User: The target is the multidrug efflux pump subunit AcrB from Pedobacter.

Target sequence: MSISTMGLKKVTFIAVATIVFGFVGCKQSPKERAVMQVYVSYKEADSATVMKVLDPLQKEISKISNIHKISTSSQKGAGNIIVEFNMDKNIDSAAIEVQNRLTIANTGLPKEAKIYCFRVNNEHKKNKYNQ

Starting minibinder: SRIEMLEVMIGMFKFNMGMLRQQLANPDLSPRERRRKQRKYDMNKRYLAKAQAALANGGEGDEDELRELLAYAFNLSVQ

This is the structural model for those sequences.
Amino acid sequence: MSISTMGLKKVTFIAVATIVFGFVGCKQSPKERAVMQVYVSYKEADSATVMKVLDPLQKEISKISNIHKISTSSQKGAGNIIVEFNMDKNIDSAAIEVQNRLTIANTGLPKEAKIYCFRVNNEHKKNKYNQ
Amino acid sequence: SRIEMLEVMIGMFKFNMGMLRQQLANPDLSPRERRRKQRKYDMNKRYLAKAQAALANGGEGDEDELRELLAYAFNLSVQ
């Protein structure tokens, strides 16, 4: 039961296998969850003020189904929310749902708070930043 | 834009380093956990320098380098 005959073309084999078997890419990671990161930049804000932005964002995000864990951290000028989903959550669906919730929550937040959303997975190129 | 993306990544790398610095100050970390967090800190520092250099060069750089910066930023565990 040989996965590969020779490593001479390892890079090519890995890239082809990933493209051809998109869902098979998870075989390289033991029990990998879909993870989304929300990063907030709020220059001149102290940690408590940053948290006041993170709270409504976390509240809207928490309405998404199949969340395993939400972790929120704030510092002076910046903060983040890490959203870990259950094993059955599709990363593409998770990304769409998070972005929709961020859009809703952002309408009531200070314009000085800049909000960014990223996938934390092996499919780094399916984000709008690659388009 | 590339400049905006670089500025975001610089902020993220600095944020991650701050969180890791706090975690590394915990004397109860196992040696394995401490080594792991130190490696993450050092990698953030390296990618921070790369992003700052690209920003200083007017955002110029190839797509592969930007892709590498994004991939690293997105694979970090900050908790």
């Amino acid at each position: 039961m040989s996965i590969s005959t020779m490593g001479l073309k390892k890079v090519t084999f890995i890239a082809v296998a990933t493209i051809v078997f998109g869902f098979v890419g998870c075989k390289q990671s033991p029990k990998e969850r879909a993870v989304m990161q929300v990063y907030v930049s709020y220059k001149e804000a102290d940690s408590a003020t940053v948290m006041k932005v993170l709270d409504p964002l976390q509240k809207e995000i928490s309405k998404i189904s199949n969340i395993h864990k939400i972790s929120t951290s704030s510092q002076k000028g910046a903060g983040n929310i890490i959203v870990e989903f259950n094993m059955d959550k599709n990363i593409d669906s998770a990304a769409i749902e998070v972005q929709n919730r961020l859009t809703i929550a952002n309408t009531g937040l200070p314009k000085e708070a800049k909000i960014y959303c990223f996938r934390v997975n092996n499919e780094h190129k399916k984000n709008k930043y690659n388009q | 834009s590339r400049i905006e993306m670089l500025e975001v990544m610089i902020g993220m790398f600095k944020f991650n380093m701050g969180m890791l610095r706090q975690q590394l100050a915990n004397p109860d970390l196992s040696p394995r956990e401490r080594r792991r967090k130190q490696r993450k800190y050092d990698m953030n520092k390296r990618y921070l320098a790369k992003a700052q250099a690209a920003l200083a060069n007017g955002g110029e750089g190839d797509e592969d380098e930007l892709r590498e910066l994004l991939a690293y930023a997105f694979n970090l565990s900050v908790q």

Every structure and binding outcome here is a computed prediction, not a measurement.

In round 1, what does the binder replacement V78S do?

Expert: V78, in a binder loop, rests against target I82. With serine, computed binding goes down, so the starting design remains the parent. No reliable pose emerges, though losing a nonpolar contact may contribute.

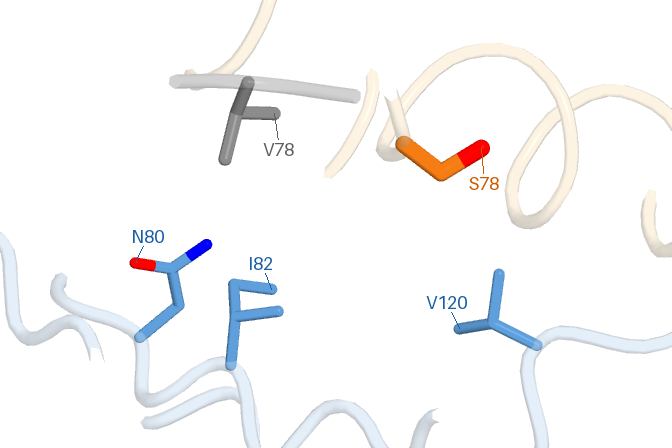
V78S overlaid on the parent's pose near target N80, I82 and V120, with the old side chain gray, the new orange and target residues blue. The close-ups each come from a single predicted structure, whose polar contacts are dashed; some don't hold up in repeat predictions, and the text doesn't count them.

User: What about Y72Q in round 2?

Expert: Y72, on binder helix 3, makes no lasting target contact. The variant is expected to be a much stronger binder and becomes the parent. Q72 makes none either, but the pose shifts and binder F74 gains contact with target V120, suggesting an indirect effect.

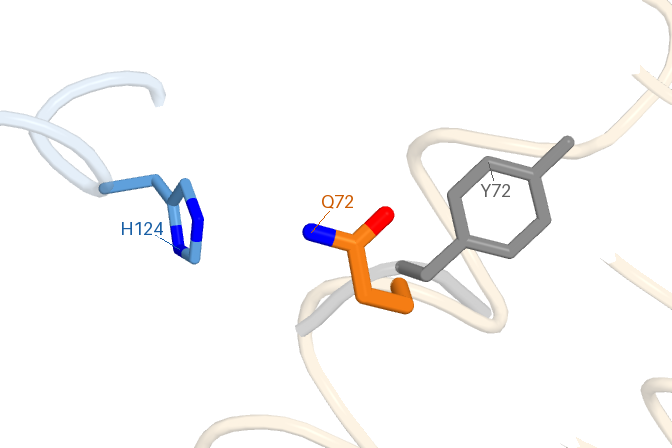
Y72Q, shown with target H124.

User: And L70N in round 3?

Expert: In this parent, L70 on helix 3 lies against target F118. The replacement is predicted to be deleterious and is dropped. The binder shifts, N70 has no stable partner, and binder F74 leaves target V120. A polar amide may be a poor neighbor for the aromatic ring.

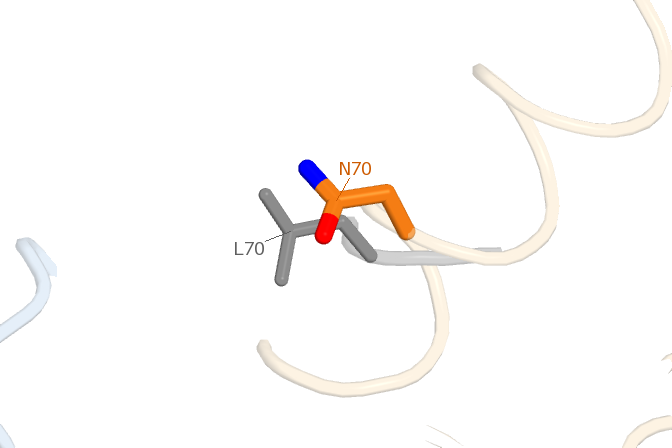
L70N, with the parent overlaid on the new pose.

User: How does M12A/Q72Y fare in round 4?

Expert: M12, on binder helix 1, touches target Y39 and F118, while Q72 has no regular partner. Computed binding falls sharply, and the parent stays. There is no dependable pose. Alanine probably leaves a gap, but the return of tyrosine may also be responsible.

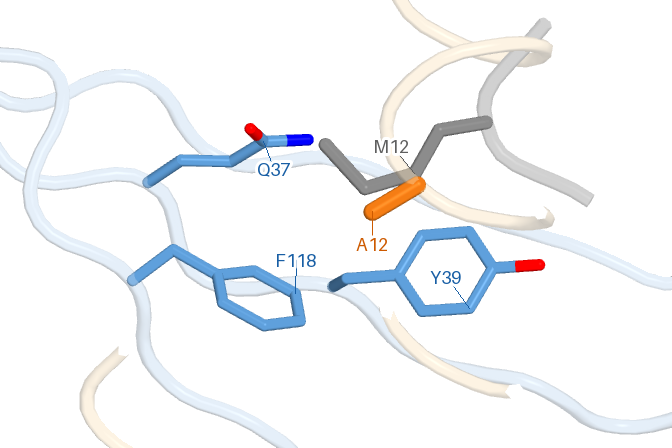
M12A beside target Q37, Y39 and F118.

User: What happens with E4F/G18Y in round 5?

Expert: On helix 1, E4 hydrogen-bonds to target Y116 and G18 grazes target Q75. The pair is predicted to be strongly deleterious and is discarded. The binder cannot be placed reliably. A lost hydrogen bond, crowding by the new rings, or both could explain this.

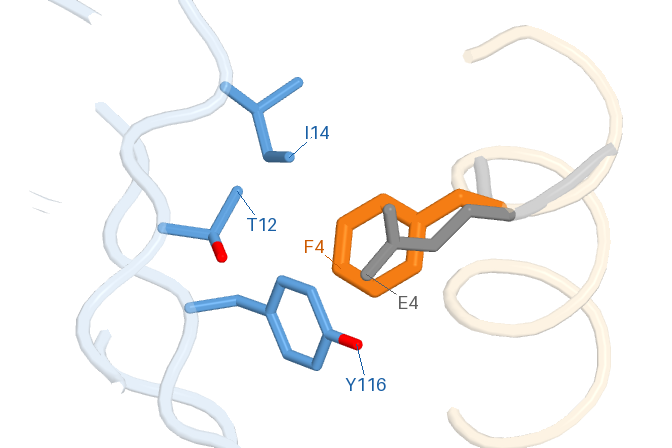
E4F overlaid on the parent's pose near target T12, I14 and Y116.

User: And G11T in round 6?

Expert: G11, on helix 1, forms a backbone hydrogen bond to target Y39. The variant is expected to be a much weaker binder and is not kept. Its pose is uncertain, but glycine plausibly allows a close approach that branched threonine blocks.

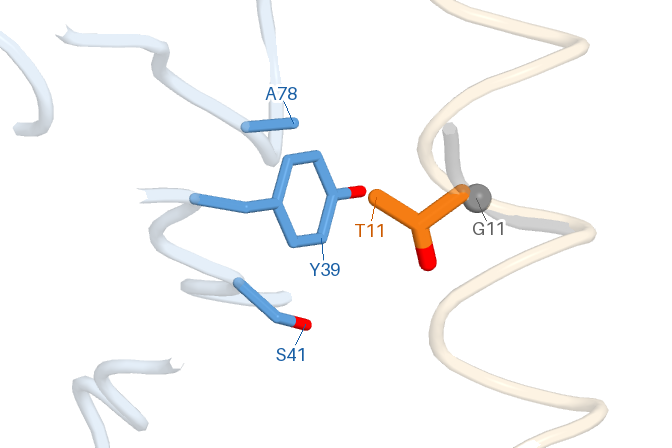
G11T overlaid on the parent's pose near target Y39, S41 and A78.

User: What does G18S do in round 7?

Expert: Binder G18 only brushes target Q75. Computed binding goes down, so glycine stays. Serine hydrogen-bonds to Q75 in a shifted pose, but the bond may not repay the cost of making room for a side chain.

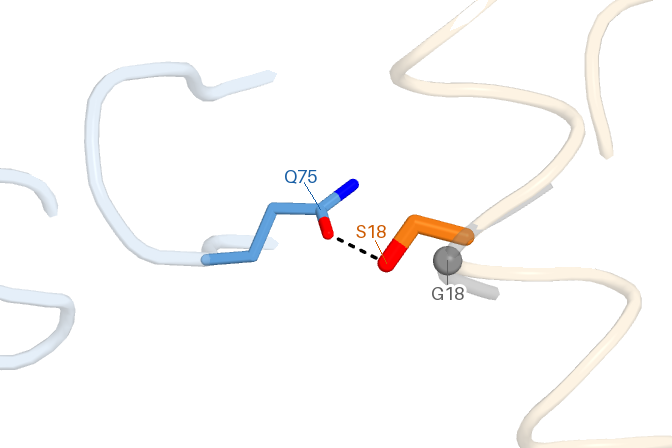
G18S beside target Q75.

User: How about F74S in round 8?

Expert: F74, on helix 3, sits against target Q37 and V120. Serine is predicted to be beneficial and joins the parent. The pose adjusts, and binder S74 and S77 both hydrogen-bond to Q37. Removing the bulky ring may let these hydroxyls reach the target's amide.

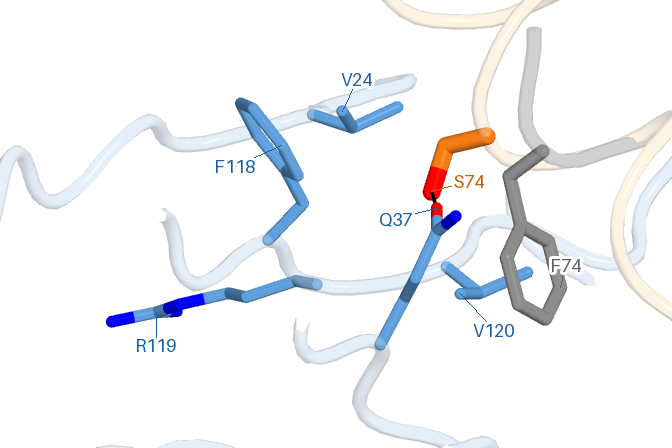
F74S in the new pose, with target V24, Q37, F118, R119 and V120.

User: And G18L in round 9?

Expert: Binder G18 still just skims target Q75. Leucine is expected to give a weaker binder, leaving the parent unchanged. It packs against Q75, but the pose moves. Binder F15 loses its contact with target S74 and its backbone bond to Q75, while binder S74 loses its bond to target Q37. Added bulk seems to displace more useful contacts.

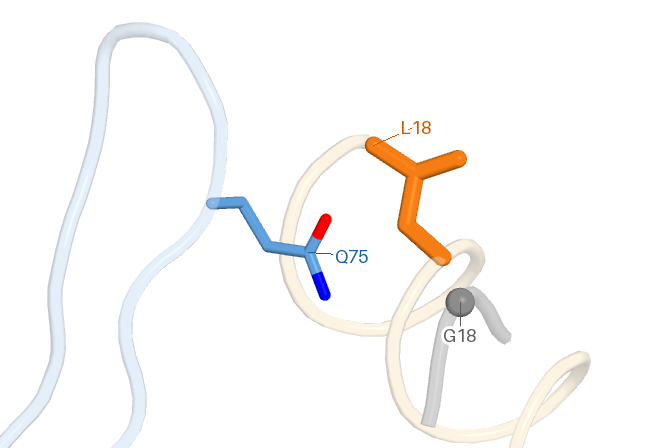
G18L beside target Q75.

User: What comes of M12W in round 10?

Expert: Binder M12 nestles against target Y39 and F118. Computed binding drops steeply, and methionine is retained. No trustworthy pose results; the large, rigid indole probably cannot fit where a flexible chain does.

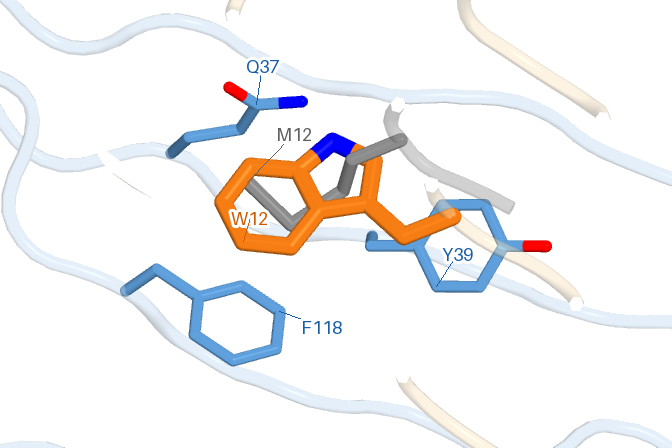
M12W with target Q37, Y39 and F118.

User: And V78G in round 11?

Expert: Binder V78 now touches target V120. The replacement is predicted to be neutral and is not adopted. Glycine loses that contact, and binder S77 releases target Q37. In the shifted pose, however, binder S74 meets V120, and binder Q79 hydrogen-bonds to target S73 and the backbone of target S71. These gains may offset the losses, so the earlier cost of V78S could depend on context.

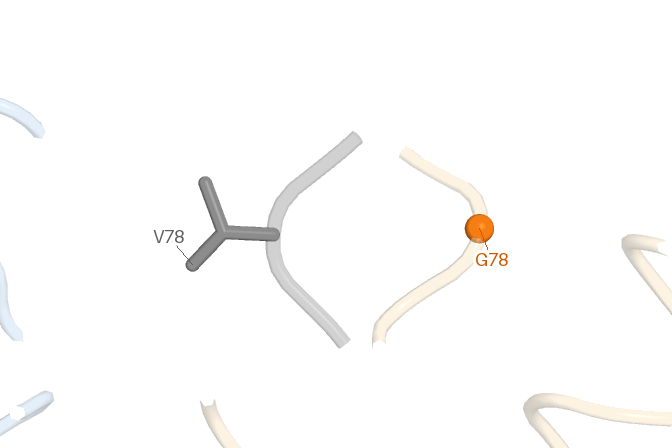
V78G, with the parent overlaid on the new pose.

User: What does M12I do in round 12?

Expert: Binder M12 again starts against target Y39 and F118. Isoleucine is predicted to be deleterious and is set aside. It keeps both partners, and a shift brings binder S74 against target V120, so the contacts do not explain the decline. Methionine's unbranched shape may simply fit better.

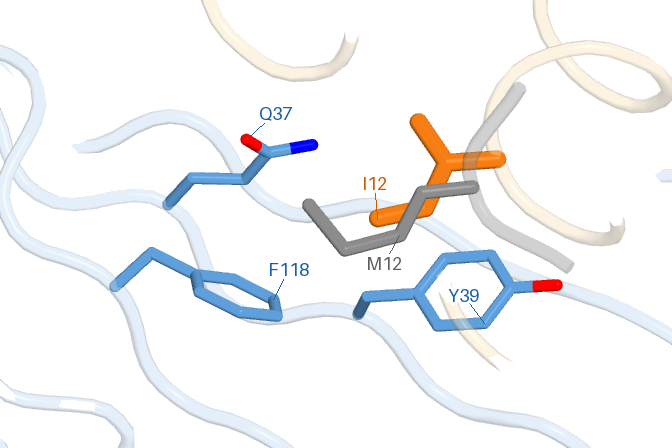
M12I near target Q37, Y39 and F118.

User: How does L70F fare in round 13?

Expert: Binder L70 leans on target F118. Computed binding goes down, and the parent stands. Phenylalanine still touches F118 in an altered pose, so the cause is unclear, although the larger ring may fit awkwardly.

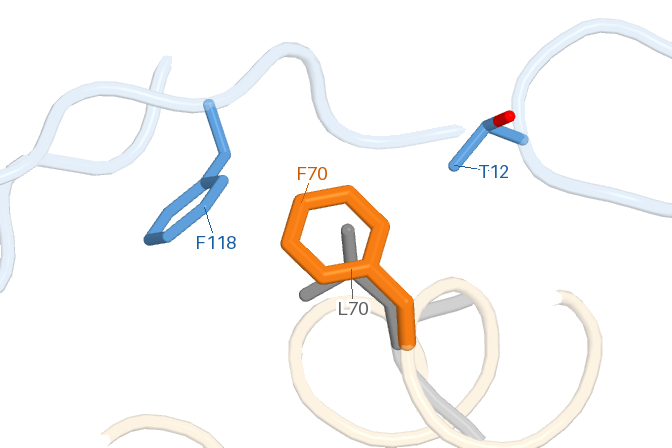
L70F in the new pose, with target T12 and F118.

User: What about M19Q/S74V in round 14?

Expert: M19, on helix 1, contacts target S73 and Q75, while binder S74 hydrogen-bonds to target Q37. Computed binding goes up, and both replacements enter the parent. Q19 hydrogen-bonds to S73 while still lying against Q75. V74 bonds to Q37 through its backbone and packs against target F118 and V120. Both chemistries appear to suit their surroundings, but neither can be credited alone.

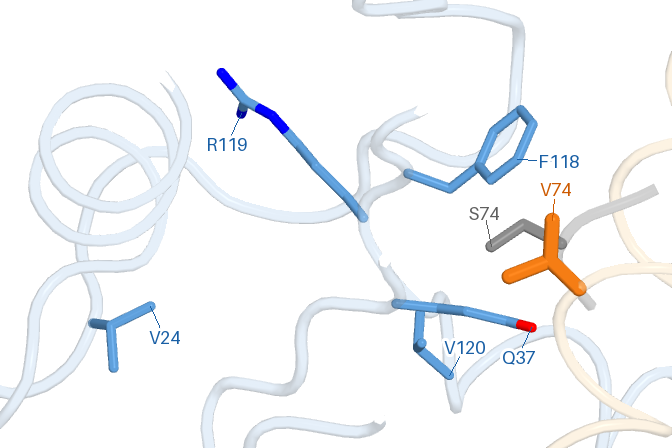
S74V with target V24, Q37, F118, R119 and V120.

User: And V8L/Q72F in round 15?

Expert: V8, on helix 1, touches target Y39 and Y116; binder Q72 has no consistent partner. The pair is predicted to be neutral and is not carried forward. L8 keeps both tyrosine contacts, and F72 finds no partner. As the pose shifts, binder E4 loses its bond to Y116 and binder F15 leaves target S74. The replacements could be individually harmless or could cancel out.

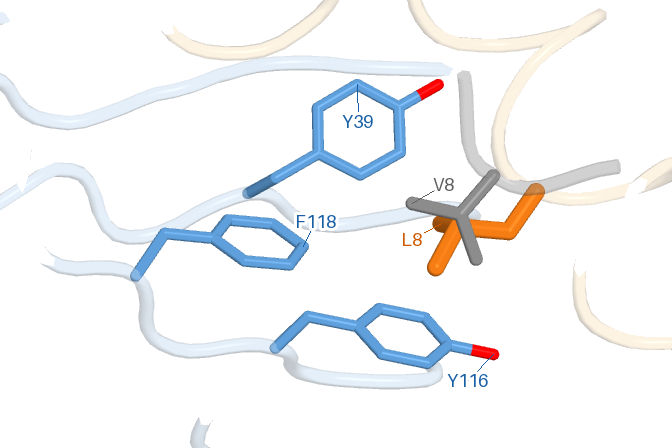
V8L beside target Y39, Y116 and F118.

User: What happens with L70A in round 16?

Expert: Binder L70 still rests on target F118. Computed binding is about unchanged, so leucine stays. Alanine gives up the contact, and a shift separates binder S77 and V78 from target Q37 and V120, respectively. The contacts do not explain this tolerance, but it suggests that asparagine's earlier penalty involves more than lost packing.

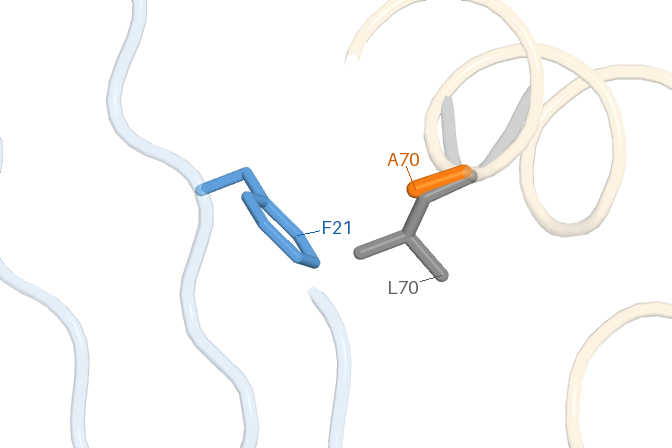
L70A in the new pose, with target F21.

User: And F15I/A71L in round 17?

Expert: F15, on helix 1, spans target Y39, S73, S74, Q75, A78, G79 and N80, with a backbone hydrogen bond to Q75. A71, on helix 3, has no persistent target contact. The variant is expected to be a weaker binder and is dropped.

I15 reaches only Y39, Q75, A78 and G79, and L71 finds no partner. In the shifted pose, binder E7 gains a salt bridge to target K43, and binder Q19 packs against target S73. However, binder G11 loses its bond to target Y39, and binder V74 and S77 lose theirs to target Q37. Removing the broad ring is a plausible cause, though L71 may contribute.

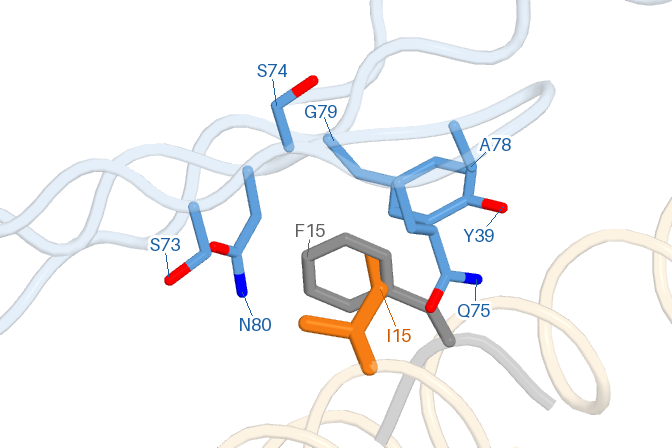
F15I with target Y39, S73, S74, Q75, A78, G79 and N80.

User: Which design ranks best overall?

Expert: The round 14 parent, Y72Q/F74V/M19Q relative to the start, is expected to be a much stronger binder than the starting design, and its modeled interface is confident.

Its sequence: SRIEMLEVMIGMFKFNMGQLRQQLANPDLSPRERRRKQRKYDMNKRYLAKAQAALANGGEGDEDELRELLAQAVNLSVQ

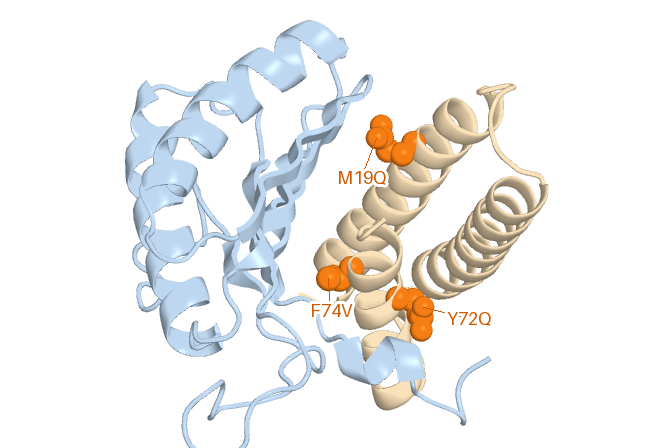
The final complex, with the target pale blue, the binder pale orange and side chains that differ from the start as orange spheres.

User: What does this target want from a binder?

Expert: The predictions favor helices 1 and 3 lying against the target's strands. On helix 1, they favor glycine at 11 and 18, flexible methionine at 12 against target Y39 and F118, and probably a broad aromatic ring at 15. Binder E4, V8 and Q19 add hydrogen bonds and packing, though none is varied alone.

On helix 3, they favor glutamine over tyrosine at 72, despite no steady contact, and a compact residue at 74 near target Q37. Leucine or alanine suits position 70.

They disfavor threonine at 11, serine or leucine at 18, branched or oversized residues at 12, and asparagine or phenylalanine at 70, even when the replacement keeps or adds a contact.